Researcher: The target is a PadR family transcriptional regulator from Actinomycetota: MNERTAQIRKGVVELAVLGLLVGGERYGSEIVDELGGQPALALTAGTVYPLLARLLKAEMISSTWRESPVGPPRKYYELTPRAATPTRRCIRPG

The starting binder is a nanobody, with both chains numbered sequentially: QVQLVESGGGLVQAGGSLRLSCAASGRTSSINYIGWFRQAQGKEREFVATIEFLIDSTYYTNSVKGRFTISRDDATNTVYLQMNSLKPEDTAIYYCAANVNSENGDLLGEKSFNYWGQGTQVTVSS

Here is the predicted structure of the unmutated complex.
Amino acid sequence: MNERTAQIRKGVVELAVLGLLVGGERYGSEIVDELGGQPALALTAGTVYPLLARLLKAEMISSTWRESPVGPPRKYYELTPRAATPTRRCIRPG
Amino acid sequence: QVQLVESGGGLVQAGGSLRLSCAASGRTSSINYIGWFRQAQGKEREFVATIEFLIDSTYYTNSVKGRFTISRDDATNTVYLQMNSLKPEDTAIYYCAANVNSENGDLLGEKSFNYWGQGTQVTVSS
Repeated sequence: MNERTAQIRKGVVELAVLGLLVGGERYGSEIVDELGGQPALALTAGTVYPLLARLLKAEMISSTWRESPVGPPRKYYELTPRAATPTRRCIRPG
Repeated sequence: QVQLVESGGGLVQAGGSLRLSCAASGRTSSINYIGWFRQAQGKEREFVATIEFLIDSTYYTNSVKGRFTISRDDATNTVYLQMNSLKPEDTAIYYCAANVNSENGDLLGEKSFNYWGQGTQVTVSS
């Protein structure tokens, strides 16, 4: 039960992050805040940032540092064209 | 516990080059990225360049872009800052710094860096 539930939840969380990014780029703490307000997901920075690292390595997302007028440069995440293509179901292996 | 040691600073004429080294030791596997900062006399410390360990991406402040190159040698856990076409305005104490906390990893400000080297002086004479 815990293993199966954890794998299903991992897939749901991944889709939630990708779905959020369909609406545009986000910085990491913004993703944490937006998904952390979803009781069923109960996401924290400790969950979101390792997921972002995995999605970066899988090339489902990319990141860009941007200058900020009011503070230090900030890292933004966005879907890659591969992840943004709606005609294919999701993610290819490897 | 991460320890960072800078070296390679010195005096150089304008138009010259220097290479700074940042040797990391301790729990180096926890490092997400290393950055360089600099502080000129009487000024606030400012970001210069960073290299991310996950995807080897780099980012530079505009005033050094095209003149400075950050690179990494995994075998020695050392990050380098190659500084070419040096100007008097590049005169500063240069610090390397490491981020190990993903939660603070979205920003390139001083608070995003958990460990700091002692600094190495770079002086560019006109």

Modeller: All structures and binding changes here are computed predictions, not measurements.

Researcher: Quick check on the binder swaps L54P+G105S: gain, loss, or wash?

Modeller: A predicted loss. Leu54 in CDR2 rests against target Ala53, Leu56 and Lys57, and proline gives up that helical patch. Ser105 in CDR3, like the glycine, only grazes the target.

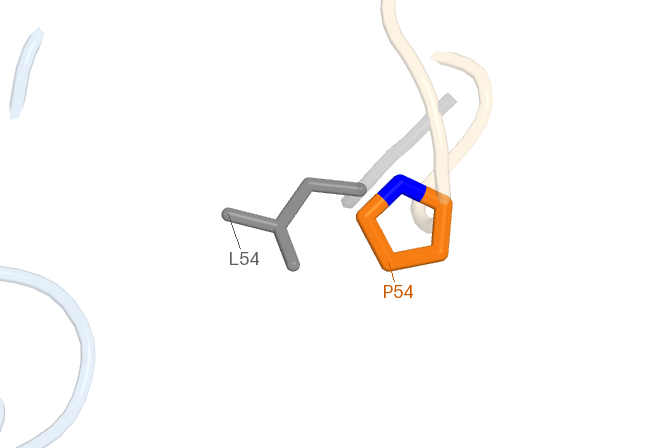
L54P, with the old binder laid onto the new pose; close-ups show old side chains gray, new ones orange and any target residues blue. Here and below, any dashes link polar atoms that lie close in one sampled model; a bond that most other predictions lack is treated as absent in the text.

Researcher: Does D106F+G109W favour binding or disfavour it?

Modeller: The prediction strongly disfavours it. In CDR3, Gly109 only brushes target Pro72, while Asp106 hydrogen-bonds to target Tyr49 and the backbone of Gly28 and Ser29. Phenylalanine cannot make those bonds, but no reliable pose emerges to show which swap matters.

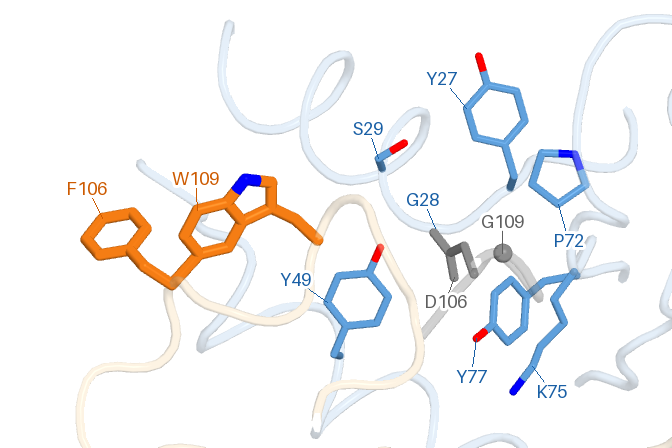
D106F+G109W laid onto the earlier pose, near target Gly28, Ser29, Tyr49 and Pro72.

Researcher: Does S102W+D106F+L108T do anything to binding at all?

Modeller: Yes, it greatly weakens predicted binding. In the baseline, Ser102 meets target Tyr49, and Leu108 lies against target Trp65 and Pro73. Tryptophan may crowd the first site and threonine underfill the second, though the variant's placement is uncertain.

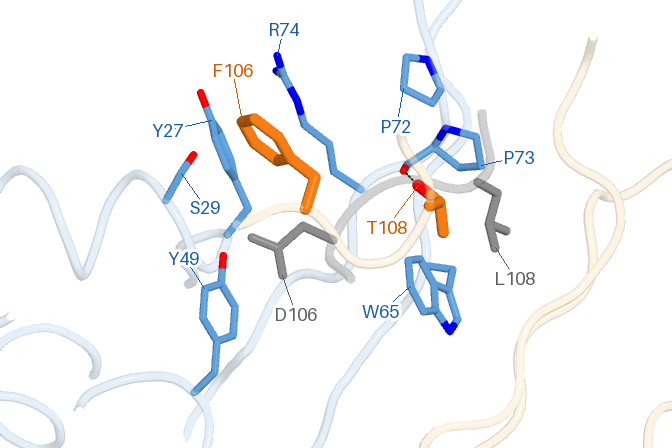
D106F+L108T near target Tyr27, Tyr49, Trp65 and Pro73.

Researcher: Might E52R+D106F make this a weaker binder?

Modeller: Yes, far weaker in the prediction, with no dependable pose. Binder Glu52 in CDR2 forms a salt bridge with target Lys75. Arginine would plausibly repel that lysine, but this trial doesn't isolate the charge reversal.

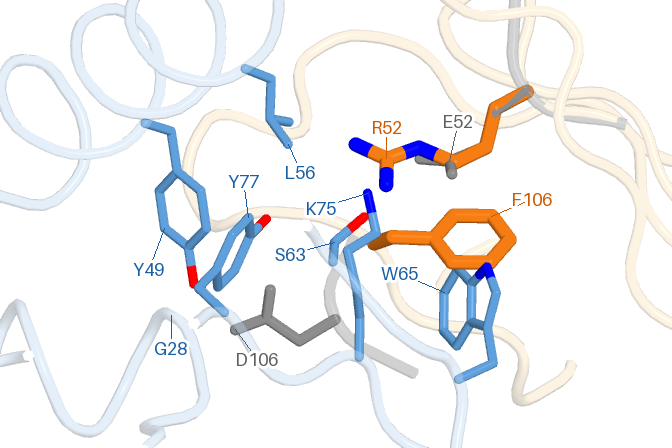
E52R+D106F laid onto the earlier pose, near target Tyr49, Trp65 and Lys75.

Researcher: Were the binder to carry L54W+L107F, how would it fare?

Modeller: Likely worse than the baseline. Trp54 loses leucine's hold on the target helix, perhaps through bulk. Phe107 in CDR3 meets target Pro72 and Arg74 just as leucine does, and a new contact between binder Thr50 and target Trp65 apparently doesn't compensate.

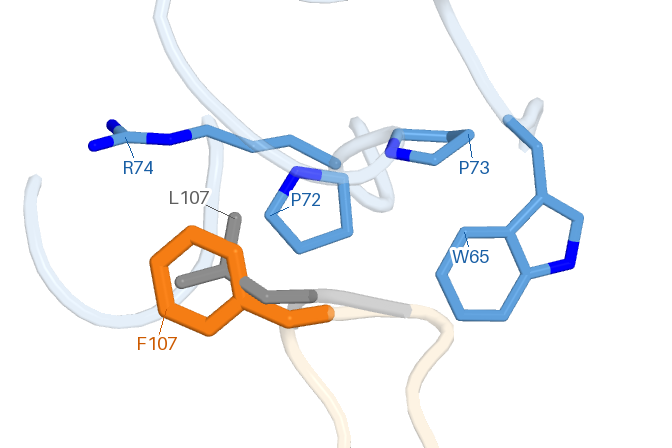
L107F beside target Pro72, Pro73 and Arg74.

Researcher: Is the binder worse after S102P+F113Y+N114D?

Modeller: Yes, it is predicted to bind far worse and cannot be placed reliably. Of these CDR3 positions, only Ser102 has a steady partner, target Tyr49. Proline's rigidity or the other swaps may reshape the loop.

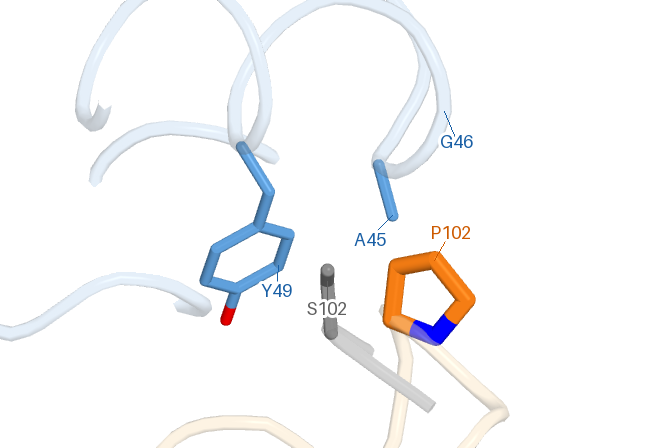
S102P beside target Ala45, Gly46 and Tyr49.

Researcher: E103A+L107Q: gain, loss, or wash?

Modeller: A predicted wash, so the starting design remains the baseline. CDR3 position 103 trades target Ala45 for Tyr49, Gln107 keeps target Pro72 and Arg74, and binder Ile55 gains target Leu56. Neither original side chain seems essential.

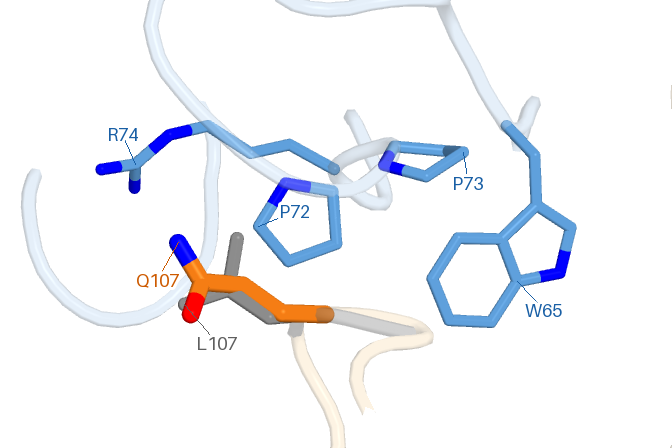
L107Q beside target Pro72, Pro73 and Arg74.

Researcher: Does S102T+D106T favour binding or disfavour it?

Modeller: It heavily disfavours modelled binding, leaving the pose unresolved. Both binder positions touch target Tyr49, where branched threonines may fit poorly, and Thr106 may not reproduce aspartate's hydrogen bonds.

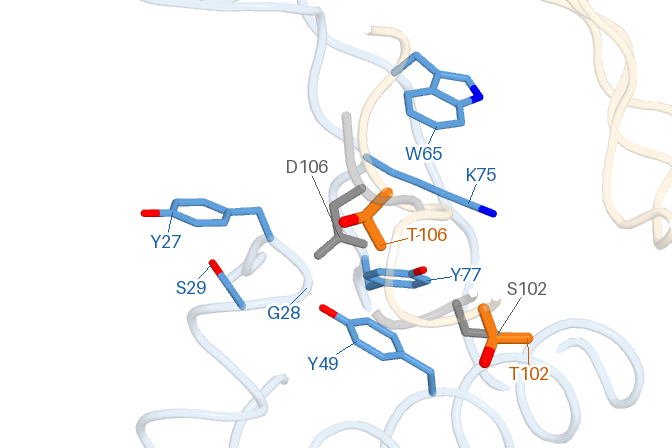
S102T+D106T near target Gly28, Ser29 and Tyr49.

Researcher: Does L54M+L108F change binding at all?

Modeller: Yes, predicted binding drops sharply, with no trustworthy pose. Both swaps stay hydrophobic, so shape may matter. Binder Leu54 fits against the target helix, and Leu108 makes a backbone hydrogen bond with target Pro73 that a different side chain could disturb.

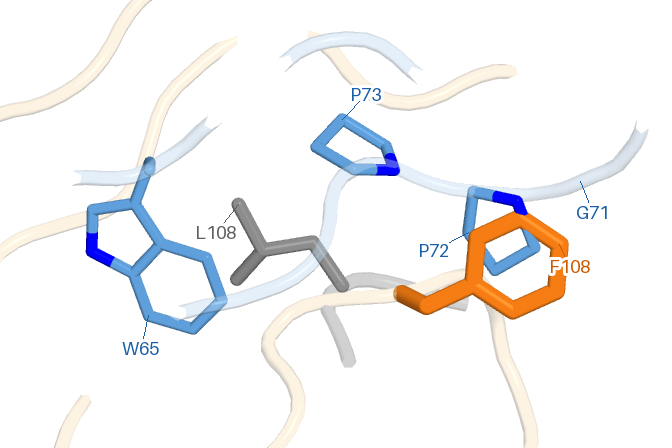
L108F laid onto the earlier pose, near target Trp65, Pro72 and Pro73.

Researcher: Would Y59V+S102P+E103R make it a weaker binder?

Modeller: Yes, weaker as modelled, and the pose is uncertain. Tyr59 in CDR2 lies against target Trp65 and Pro73 and hydrogen-bonds to Glu67. Valine lacks both ring and hydroxyl, although the CDR3 swaps near target Tyr49 and Ala45 may also contribute.

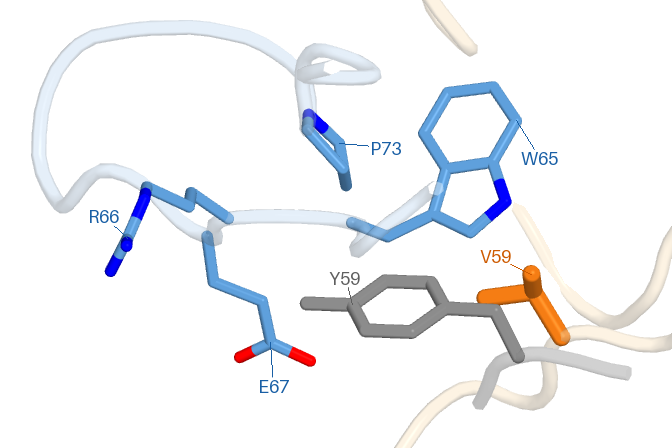
Y59V near target Trp65, Glu67 and Pro73.

Researcher: How would L54T+Y59G+G105E fare against the baseline?

Modeller: Likely far worse, with no settled placement. Threonine and glycine strip packing surface from CDR2, while glutamate adds bulk and charge where binder Gly105 skims target Trp65 and Lys75. Any of these could be responsible.

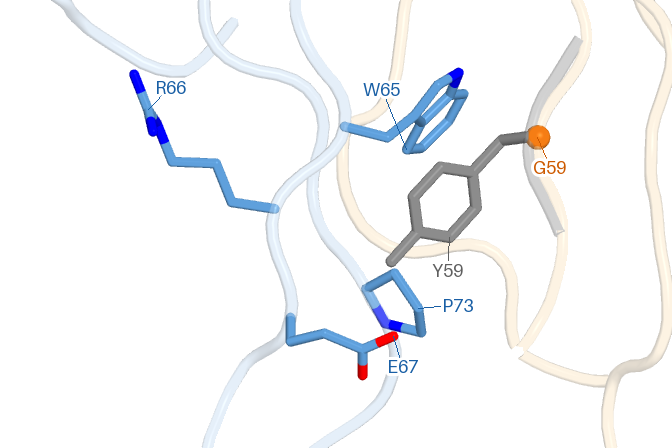
Y59G laid onto the earlier pose, near target Trp65, Glu67 and Pro73.

Researcher: Is the binder worse after S102A+D106F+L107E?

Modeller: No, it is predicted to bind better and becomes the baseline. Phe106 trades aspartate's side-chain hydrogen bonds for packing against target Tyr27, Gly28, Ser29, Val32, Tyr49, Leu52 and Tyr77, keeping its backbone bond to Lys75. That largely aromatic and aliphatic pocket plausibly suits a ring.

Binder Glu107 hydrogen-bonds to target Tyr27 and keeps Pro72, though not Arg74. Binder Ala102 stays on target Tyr49, joined by binder Asn32. Since D106F also appears in losing trials, its accompanying swaps seem to matter.

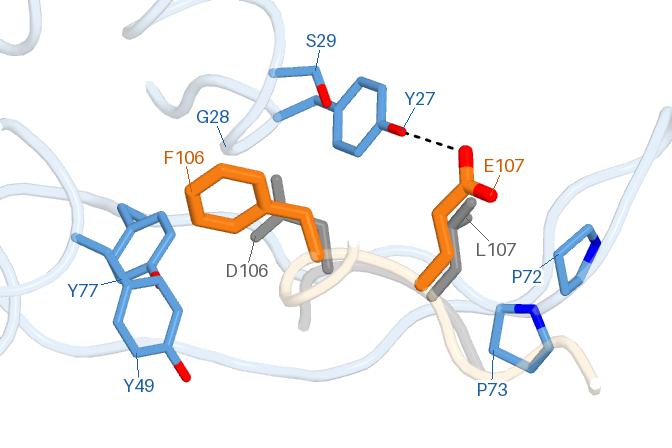
D106F+L107E among target Tyr27, Tyr49, Pro72 and Tyr77.

Researcher: Quick check on L54M+I55L+G105V: gain, loss, or wash?

Modeller: A large predicted loss. Both CDR2 positions let go of the target helix at Ala53, Leu56 and Lys57. Val105 settles against target Trp65, but binder Asn32 and Ala102 leave target Tyr49. Target Glu67 switches from binder Tyr59 to Thr61 and Asn62, suggesting that the whole binder shifts.

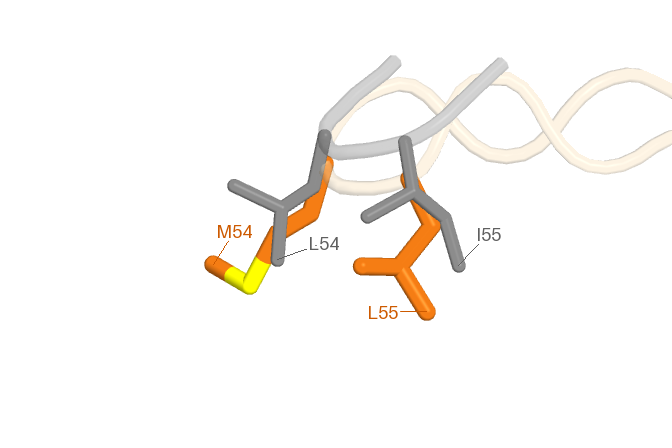
L54M+I55L, with the old binder laid onto the new pose.

Researcher: Does Y59R+A102S+L108R favour binding or disfavour it?

Modeller: The prediction strongly disfavours it and offers no firm pose. Binder Tyr59 and Leu108 both cover target Trp65 and Pro73, so charging both may spoil a hydrophobic patch. Position 102 simply returns to serine.

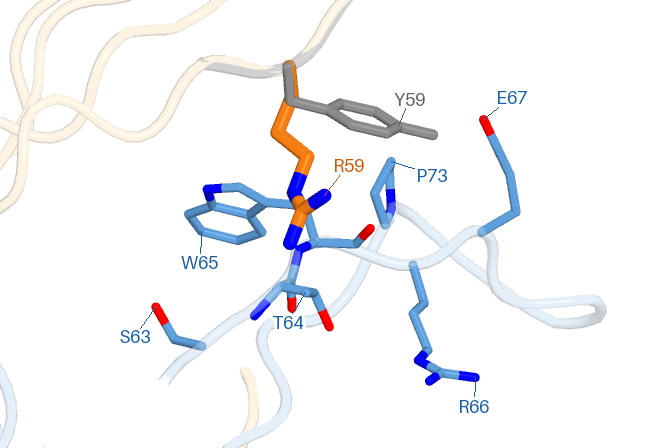
Y59R laid onto the earlier pose, near target Trp65, Glu67 and Pro73.

Researcher: Does Y59R+G105A do anything to binding?

Modeller: Yes, it strengthens predicted binding, and both swaps carry forward. Arg59 keeps target Trp65, loses Pro73 and turns the hydrogen bond with Glu67 into a salt bridge. Ala105 rests on target Tyr49, which glycine only grazes. Binder Glu52 and Leu54 also reach that tyrosine, Glu52 with a hydrogen bond. Neither swap earns sole credit, but Arg59 alone seems unlikely to explain the previous loss.

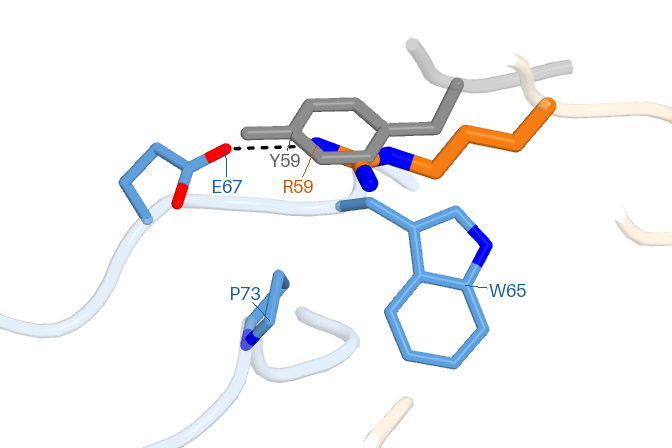
Y59R beside target Trp65, Glu67 and Pro73.

Researcher: Might L54Y+R59I+A105L make this a weaker binder?

Modeller: Yes, much weaker as computed. Ile59 retains target Trp65 but cannot pair with Glu67. Tyr54 and Leu105 both touch target Tyr49, yet position 54 loses target Pro50 and Ala53, and binder Ala102 leaves target Ala45 and Tyr49. The larger side chains may push their neighbours away.

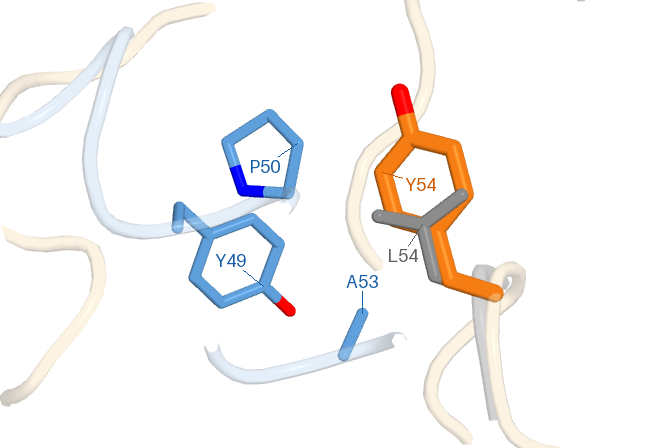
L54Y near target Tyr49, Pro50 and Ala53.

Researcher: Were the binder to carry A105F+F106L, how would it fare?

Modeller: Likely far worse than the baseline. Phenylalanine may be too large for alanine's spot against target Tyr49, and leucine may underfill the pocket lined by target Tyr27, Val32 and Tyr77. The pose is too uncertain to confirm either.

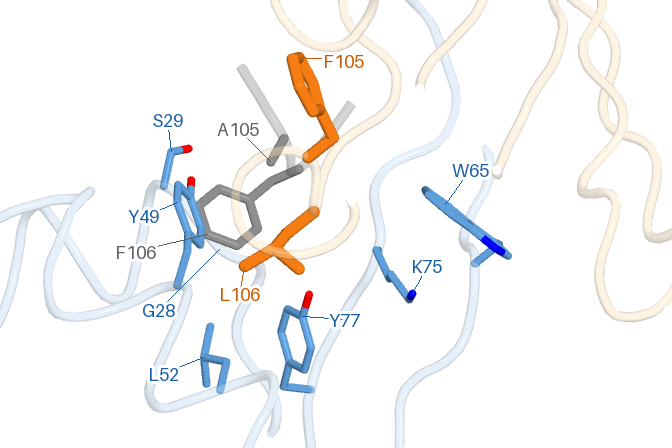
A105F+F106L near target Tyr49, Leu52, Trp65 and Tyr77.

Researcher: Is the binder worse after N32L+N99L?

Modeller: No, it is expected to bind better, and both swaps stay. Leu32 in CDR1 touches target Tyr49 as asparagine does, perhaps suiting the ring better. CDR3 position 99 has no lasting target contact either way, and binder Glu52 loses its packing against Tyr49. The contacts don't explain this gain.

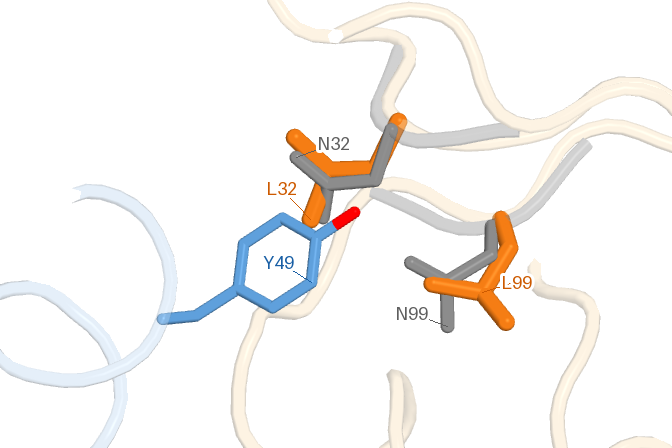
N32L+N99L with target Tyr49.

Researcher: Which design is best overall?

Modeller: That one, with a confidently modelled interface and far better predicted binding than the start. It carries N32L+Y59R+N99L+S102A+G105A+D106F+L107E: QVQLVESGGGLVQAGGSLRLSCAASGRTSSILYIGWFRQAQGKEREFVATIEFLIDSTRYTNSVKGRFTISRDDATNTVYLQMNSLKPEDTAIYYCAALVNAENAFELGEKSFNYWGQGTQVTVSS

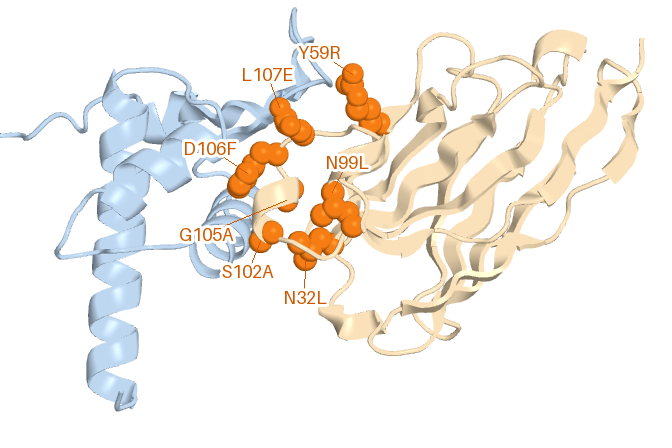
The final complex, with the target pale blue, the binder pale orange and side chains that differ from the start as orange spheres.

Researcher: What does this target want from a binder?

Modeller: The predictions favour a CDR3 with Phe106 in the pocket around target Tyr27, Val32, Leu52 and Tyr77, and Leu108 on target Trp65. Their backbones hydrogen-bond to target Lys75 and Pro73 respectively. Binder Leu32, Leu54 and Ala105 surround target Tyr49, while binder Ile55 covers the helix at target Ala53, Leu56 and Lys57.

They also favour complementary charges: binder Glu52 with target Lys75, binder Arg59 with target Glu67, and binder Glu107 with target Arg74.

Every trial combines swaps, so single-position rules are inferences. Still, the predictions favour keeping binder positions 102 and 105 small, preferably alanine. They argue against replacing Leu54 or Leu108, reversing the charge at 52, or putting a short, nonpolar residue at 59.